Fitting a nanobody to a recombinase zinc beta ribbon domain-containing protein

The site on this target, a recombinase zinc beta ribbon domain-containing protein, posed a problem of mixed chemistry. A helix and a neighbouring loop placed hydrophobic side chains among polar groups, so a binder had to cover the former without leaving the latter short of hydrogen-bond partners. All structures and binding outcomes described here were computed rather than measured.

Target sequence: MNATRPSLISGGSLCGRAAAWGRRHMAASTDPYLLRTLLWCGRCDVPMHPHPHCGERTYKCPLGCRKVPLSAEAIEAVTWTAAERRATLSGIAPPFRKSVLEQLLVKVILRANAPDDLRYIWRT

Starting nanobody: QVQLQESGGGLVQAGGSLRLSCTTSGFTASLQIISWFRQAPGEEREFVGAIEVSNGRIDYADSVKGRFTISRDNAKNTFYLQMNSLKTEDTAVYYCAKFVIAIRRGTVLASYYWGQGTQVTVSS

Modelled complex:
């Protein structure tokens, strides 16, 4: 009965209408997921997986420990802001941001109790 | 000492072509991005395109996609902006910029270095 209603994701009950996404995603030459390989589930200690959901980009834990898909755009925006503060960045065009994050981060941990509570493990 | 020198600017008729060059001193960095920006009188500086040196990834602003091409001459450590199908709206001072990141023992060195600019004027 109750549709998924995370503050970061909407429209989950109708996502069967987003079938065309998969074809476009498979043909893409540029990875749209900024935190692929960097974002980890803090509950299960495994990498989070990119997950297209109702035409929106999300991350999910592959072990199914979270019932609500988490907005990739929201998590990525918060993470980029943290990187800008950490390294005093400016002027980095979006397609290059993944390379920058890979230089700065070991991983980003999504904590078990709060989907917007991220722990950054910076390279040393 | 990082030095950048643009050249190749000038006056050209609309529909014409021009190639800008950016010669930079080489140095070792874990991340290096060469970018082109432009600034018209009274306007904010605008991103044009960039190349990530290590992997050859290139991105362009939407306003120039299909008309401008970035390339590199590895032998001379020189980067090019080939501008085709020029429009009067492309009139600006064009800047080359170099962004580098190096991390040693937790110390982040992230810096932009800017050239002096070269004027491109497109007449109707």
């Amino acid at each position: 009965m109750n549709a998924t209603r995370p503050s970061l994701i909407s429209g989950g009950s109708l996502c069967g209408r987003a079938a065309a996404w998969g074809r476009r995603h498979m043909a893409a030459s540029t990875d749209p997921y900024l935190l692929r390989t960097l974002l980890w589930c803090g509950r299960c200690d495994v990498p989070m997986h990119p997950h297209p959901h109702c035409g929106e980009r999300t991350y999910k834990c592959p072990l199914g420990c979270r019932k609500v898909p988490l907005s990739a755009e929201a998590i990525e925006a918060v993470t980029w802001t943290a990187a800008e503060r950490r390294a005093t960045l400016s002027g980095i065009a979006p397609p290059f941001r993944k390379s920058v994050l890979e230089q700065l981060l070991v991983k980003v941990i999504l904590r078990a109790n709060a989907p917007d509570d991220l722990r950054y493990i910076w390279r040393t | 000492q990082v030095q950048l020198q643009e050249s190749g600017g000038g006056l050209v008729q609309a529909g014409g072509s021009l190639r800008l060059s950016c010669t930079t001193s080489g140095f070792t960095a874990s991340l290096q991005i060469i970018s082109w920006f432009r600034q018209a009188p009274g306007e904010e500086r605008e991103f044009v395109g960039a190349i990530e040196v290590s992997n050859g990834r290139i991105d362009y602003a939407d306003s120039v996609k299909g008309r401008f091409t970035i390339s590199r001459d590895n032998a001379k450590n020189t980067f090019y902006l080939q501008m085709n199908s020029l429009k009067t709206e492309d009139t600006a001072v064009y800047y080359c910029a170099k962004f580098v990141i190096a991390i040693r023992r937790g110390t982040v060195l992230a810096s932009y270095y800017w050239g002096q600019g070269t004027q491109v004027t497109v007449s109707s």

Numbering runs sequentially along each chain, without an antibody scheme. In the starting model, the binder's Ile33, Ala50, Glu52 and Asp59 surrounded target Phe96. Binder Leu31 and Ile101 lay farther along the helix, while Phe99 and Tyr112 met Ile92 in the target's loop. Each variant was made from the best design so far, called the template.

Threonine in place of Ile51, in CDR2, left the ranking about the same. Both side chains only grazed target Phe96, which may explain why the added polarity mattered little. The template was unchanged.

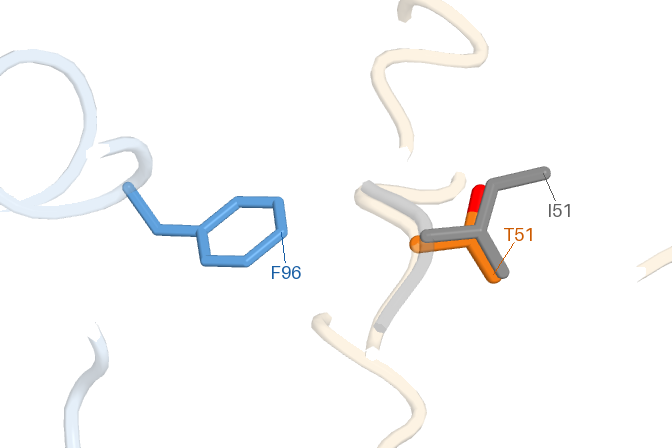
Threonine (orange) in place of binder Ile51 (gray), with target Phe96 (blue). These views use one predicted model apiece and draw its polar contacts as dashes; some don't hold up in repeat predictions, and the text doesn't count them.

Asparagine in place of Ala50 and histidine in place of Glu52 gave a far poorer predicted binder. Both original CDR2 residues had rested against target Phe96, and the glutamate had hydrogen-bonded to target Ser99. The variant could not be placed reliably on the target. Crowding of the ring or loss of that bond could have been responsible.

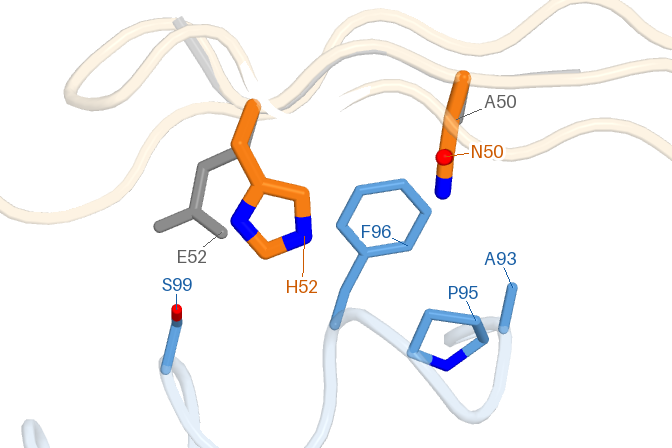
Asparagine in place of Ala50 and histidine in place of Glu52, overlaid on the template's pose, with target Ala93, Pro95, Phe96 and Ser99.

Tyrosine in place of Phe99 and isoleucine in place of Val108, both in CDR3, were predicted to strengthen binding. The phenylalanine had touched target Leu89 and Ile92. Tyrosine lay against Thr88 and Ile92 and hydrogen-bonded to the Thr88 backbone, while binder residue 108 stayed on target Leu104. A ring bearing a hydroxyl plausibly suited a loop offering both hydrocarbon and exposed backbone, although neither mutation was tested alone. This variant became the template.

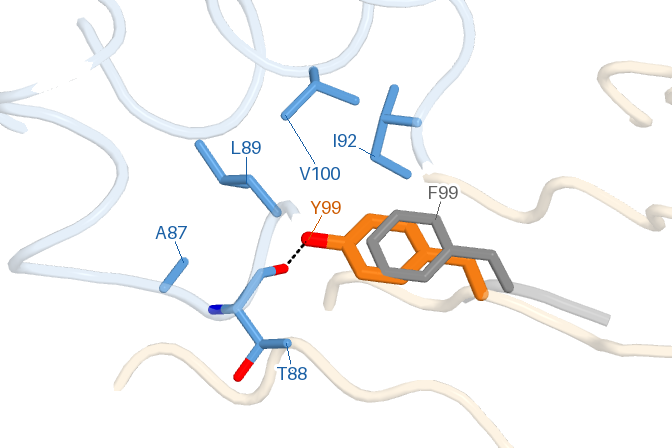
Tyrosine in place of binder Phe99, with target Ala87, Thr88, Leu89, Ile92 and Val100.

With leucine in place of Glu52 and serine in place of Gly106, the design ranked far lower. No dependable model of the complex emerged. Leucine could not reproduce the glutamate's hydrogen bond to target Ser99, whereas Gly106, in CDR3, had only brushed target Thr124 and had little contact to lose.

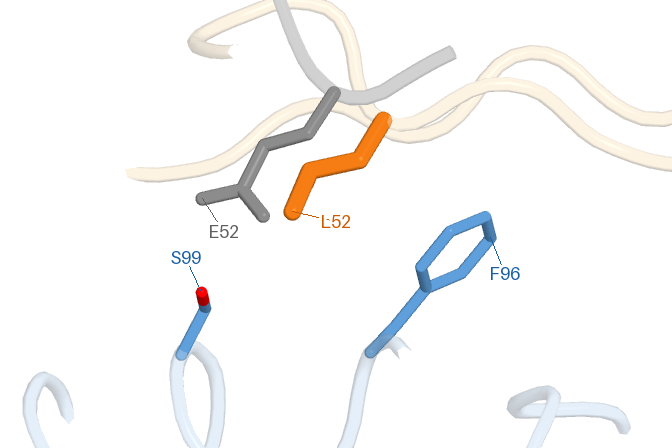
Leucine in place of Glu52, with target Phe96 and Ser99.

Isoleucine in place of Leu31 and asparagine in place of Ile33 were predicted to weaken binding greatly. In the template's CDR1, Leu31 covered target Val100 and Gln103, and Ile33 met target Phe96. The variant's binding mode was uncertain. Altered branching against the helix, a polar amide beside the aromatic ring, or both may have spoiled the fit.

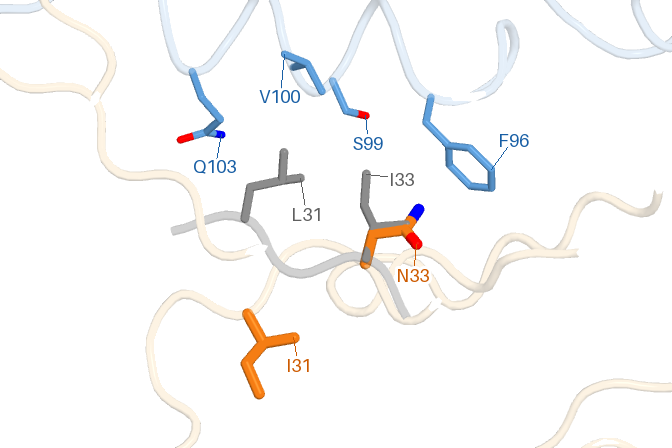
Isoleucine in place of Leu31 and asparagine in place of Ile33, overlaid on the template's pose, with target Phe96, Ser99, Val100 and Gln103.

Leucine in place of both Glu52 and Arg57, in CDR2, produced a poorer predicted binder. The leucines still touched target Phe96, but position 52 lost its bond to target Ser99 and position 57 its contact with Pro95. Binder Asn55 bonded to that serine instead, perhaps in partial compensation. Contacts also shifted elsewhere, with framework Phe47 leaving target Ala93 and binder Ile108 reaching target Arg86.

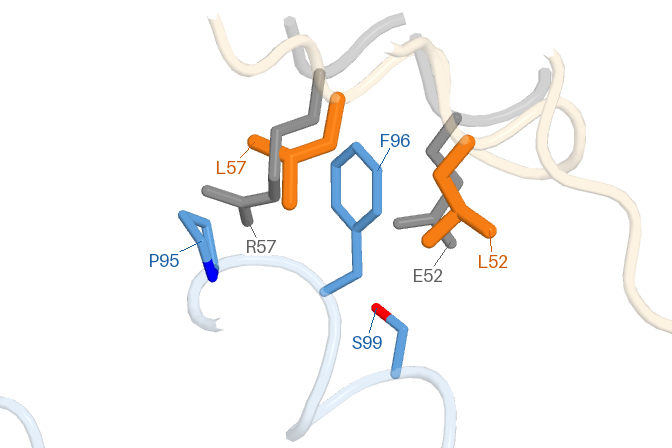
Leucines in place of Glu52 and Arg57, with target Pro95, Phe96 and Ser99.

Leucine in place of Glu52, by itself, ranked far below the template. It yielded no reliable complex, so this mutation was enough to cause a large loss. The position apparently needed a polar partner for target Ser99 as well as contact with Phe96. Why the additional leucine at 57 had softened the loss remained uncertain.

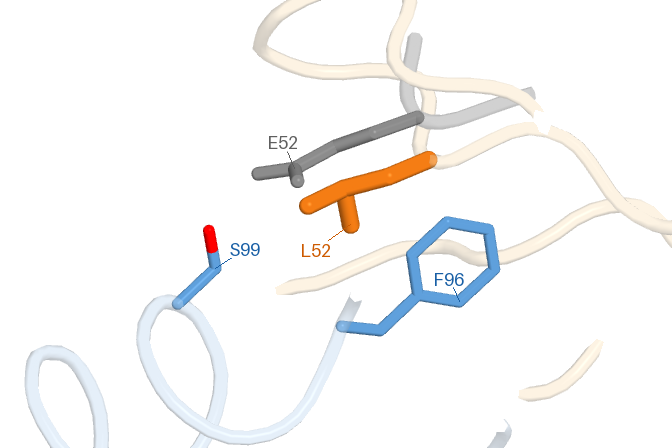
Leucine in place of Glu52, shown beside target Phe96 and Ser99.

Methionine in place of Arg57 and histidine in place of Ile103 made a better predicted binder. Methionine preserved the contacts with target Pro95 and Phe96 while removing a charge. In CDR3, the isoleucine had merely skimmed the target, whereas histidine hydrogen-bonded to the side chain and backbone of target Gln103 and leaned on Arg123. Either improvement in chemical matching could have contributed, and both mutations entered the template.

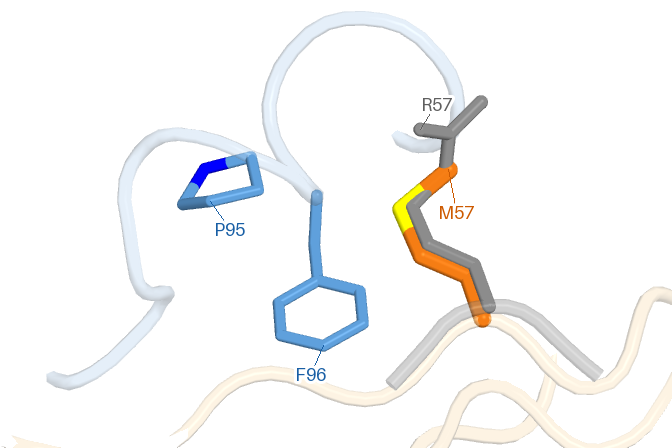
Methionine in place of Arg57, with target Pro95 and Phe96.

Isoleucine in place of Asp59 and arginine in place of Tyr112 sharply weakened predicted binding. The CDR2 isoleucine kept the aspartate's contacts with target Pro95 and Phe96. In CDR3, the tyrosine had lain against target Gly91 and Ile92 and bonded to the Gly91 backbone; arginine bonded only to the Ser90 backbone. Binder Ile101 also left target Leu104. Lost packing or the more positive charge may have mattered, but the mutations' effects could not be separated.

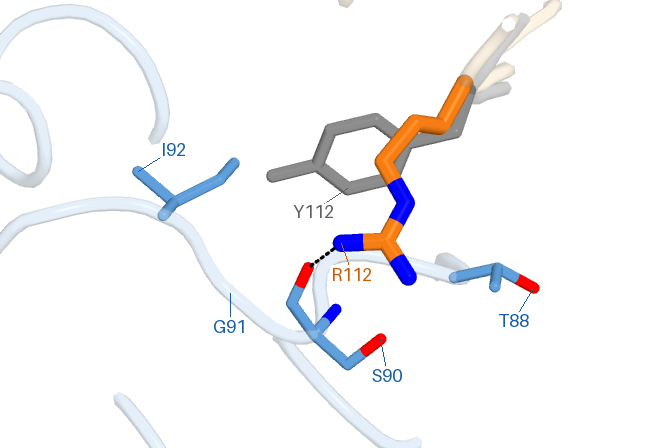
Arginine in place of Tyr112, with target Thr88, Ser90, Gly91 and Ile92.

The variant with isoleucine in place of Ala110, in CDR3, ranked lower. Alanine had scarcely reached target Ala87 and Thr88, and isoleucine made firmer contact with Ala87. However, binder Tyr99 lost its bond to target Thr88, and binder Leu31 and Ile101 lost target Ser99 and Val100, respectively. The added bulk seemed to gain local contact at the expense of the wider fit.

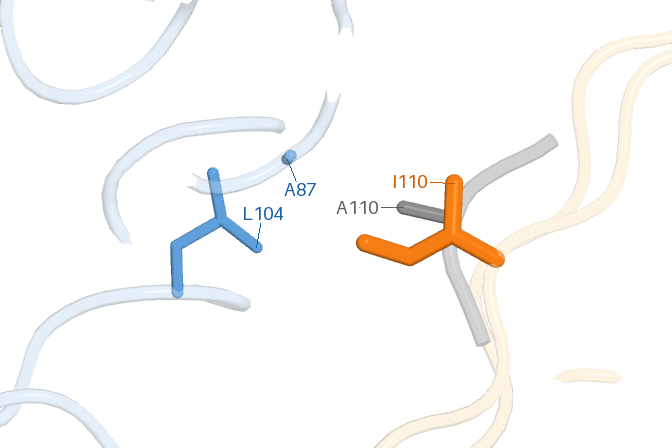
Isoleucine in place of Ala110, with target Ala87 and Leu104.

Valine in place of Met57, together with tyrosine in place of Ala110, gave a much poorer predicted binder. The shorter valine retained target Phe96 but lost Pro95. The new tyrosine met target Arg86 and Ala87 and bonded to the Arg86 backbone. Meanwhile, binder Tyr99 switched its bond from target Thr88 to Ala87, and binder Tyr112 lost its bond to Gly91. Bulk at 110 may again have displaced CDR3, though valine could have shared the cost.

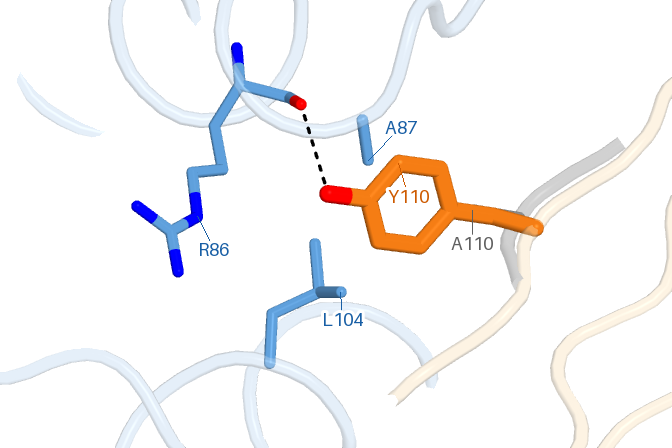
Tyrosine in place of Ala110, with target Arg86, Ala87 and Leu104.

Histidine in place of Ser30, in CDR1, left predicted binding essentially unchanged. The serine's hydrogen bond to target Gln103 gave way to a glancing contact, suggesting that this bond contributed little. Serine stayed in the template.

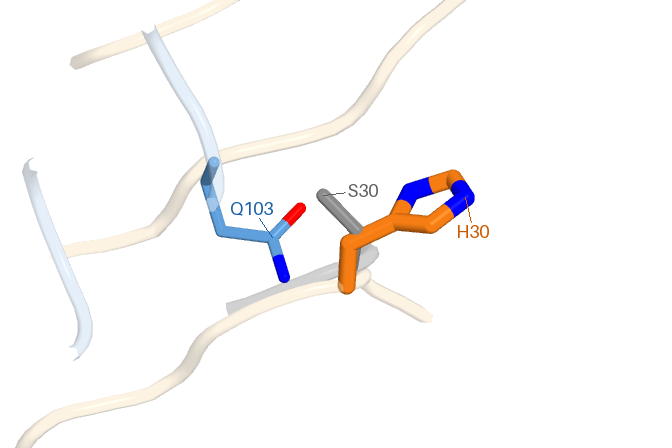
Histidine in place of Ser30, with target Gln103.

Threonine in place of Glu52 and serine in place of Tyr99 lowered the ranking greatly. The prediction settled on no convincing complex. Threonine was probably too short to reach target Ser99 as glutamate had, and serine lacked the ring that had covered target Thr88 and Ile92. Either loss might have dominated.

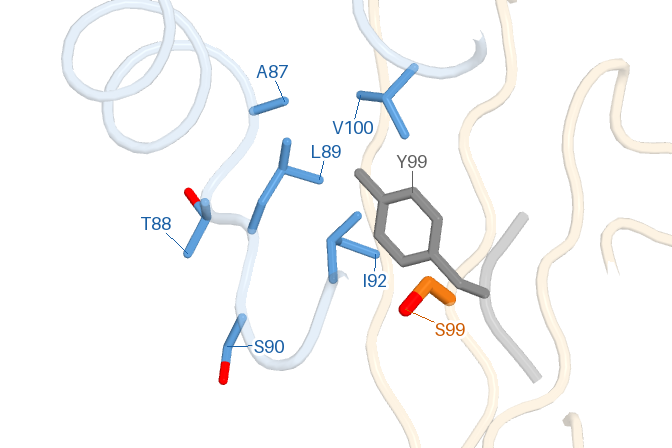
Serine in place of binder Tyr99, with target Ala87, Thr88, Leu89, Ser90, Ile92 and Val100.

Leucine in place of Ile58 and valine in place of Ala110 were predicted to weaken binding severely. Position 58, in CDR2, only grazed target Phe96 before and after, and valine made slight contact with target Ala87 and Leu89. These local contacts explained little. Elsewhere, binder Ile108 gained target Thr124, but Tyr99 lost its backbone bond, and binder Ile101 and Tyr112 parted from target Leu104 and Ile92, again suggesting a shifted CDR3.

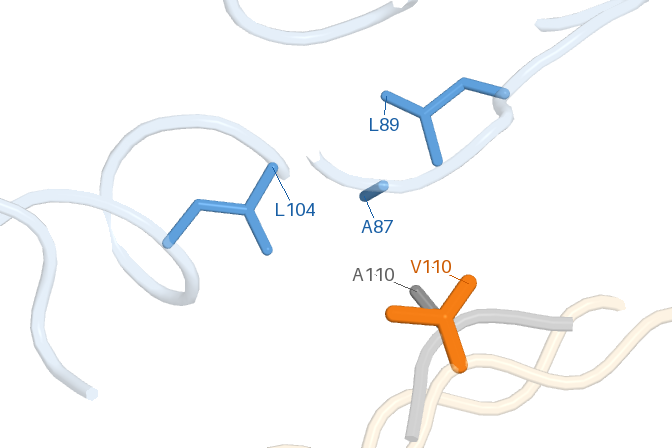
Valine in place of Ala110, with target Ala87, Leu89 and Leu104.

A variant with glutamine in place of Leu31 and valine in place of Ala50 ranked far lower. Its position on the target could not be established. Glutamine brought polarity where leucine had covered target Ser99, Val100 and Gln103, while valine added bulk beside target Phe96. Both were plausible liabilities.

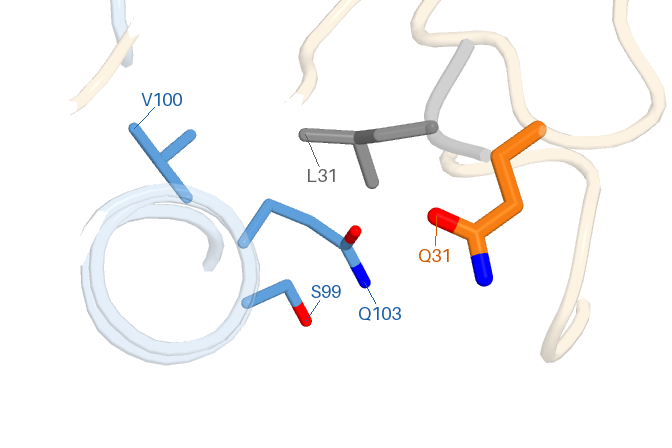
Glutamine in place of Leu31, overlaid on the template's pose, with target Ser99, Val100 and Gln103.

Valine in place of Tyr112 was predicted to strengthen binding. The tyrosine's packing against target Gly91 and Ile92 and its backbone bond disappeared, and valine made no consistent contact of its own. Binder Tyr99, however, now lay against target Ser90 and bonded to its backbone instead of that of Thr88. The smaller residue may have let Tyr99 settle more favorably against the loop. The mutation was kept.

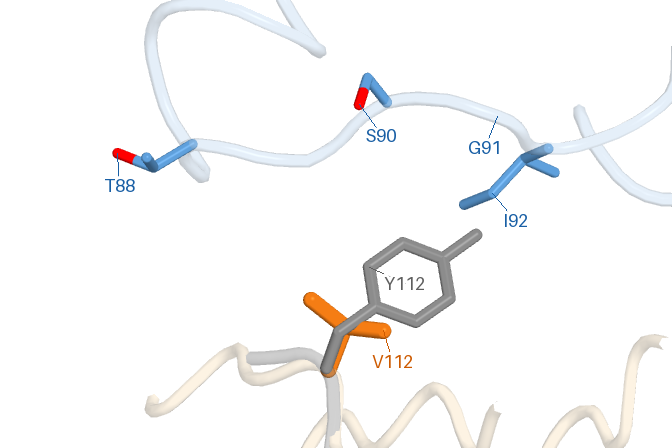
Valine in place of Tyr112, with target Thr88, Ser90, Gly91 and Ile92.

The best design overall therefore carried Met57, Tyr99, His103, Ile108 and Val112, and it ranked far above the starting nanobody.

Final sequence: QVQLQESGGGLVQAGGSLRLSCTTSGFTASLQIISWFRQAPGEEREFVGAIEVSNGMIDYADSVKGRFTISRDNAKNTFYLQMNSLKTEDTAVYYCAKYVIAHRRGTILASVYWGQGTQVTVSS

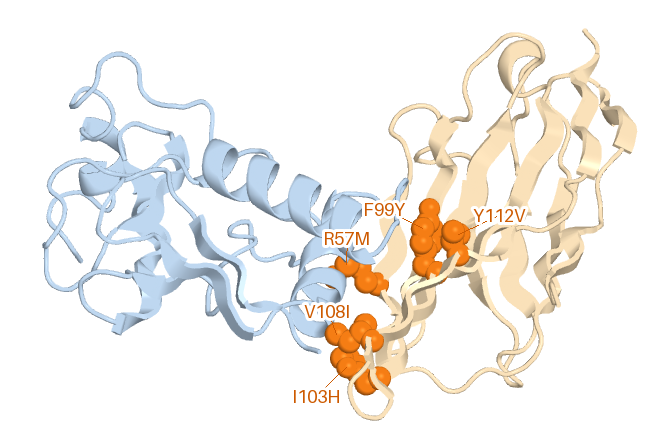
The final complex, with the target pale blue, the binder pale orange and the side chains that differ from the start as orange spheres.

The predictions favored a binder that enclosed target Phe96 with hydrophobic Ile33, small Ala50, Glu52, Met57 and Asp59, with the glutamate also bonding to target Ser99 and the long methionine reaching Pro95. Along the helix, they favored aliphatic side chains at binder positions 31, 101 and 108, and a histidine at 103 able to bond to target Gln103. At the target's loop, they favored tyrosine at binder position 99, accompanied by a compact valine at 112. Many of these preferences rested on paired mutations or contacts alone. The clearest things to avoid were replacing Glu52 with a nonpolar residue and enlarging Ala110, even when the larger side chain gained contacts of its own.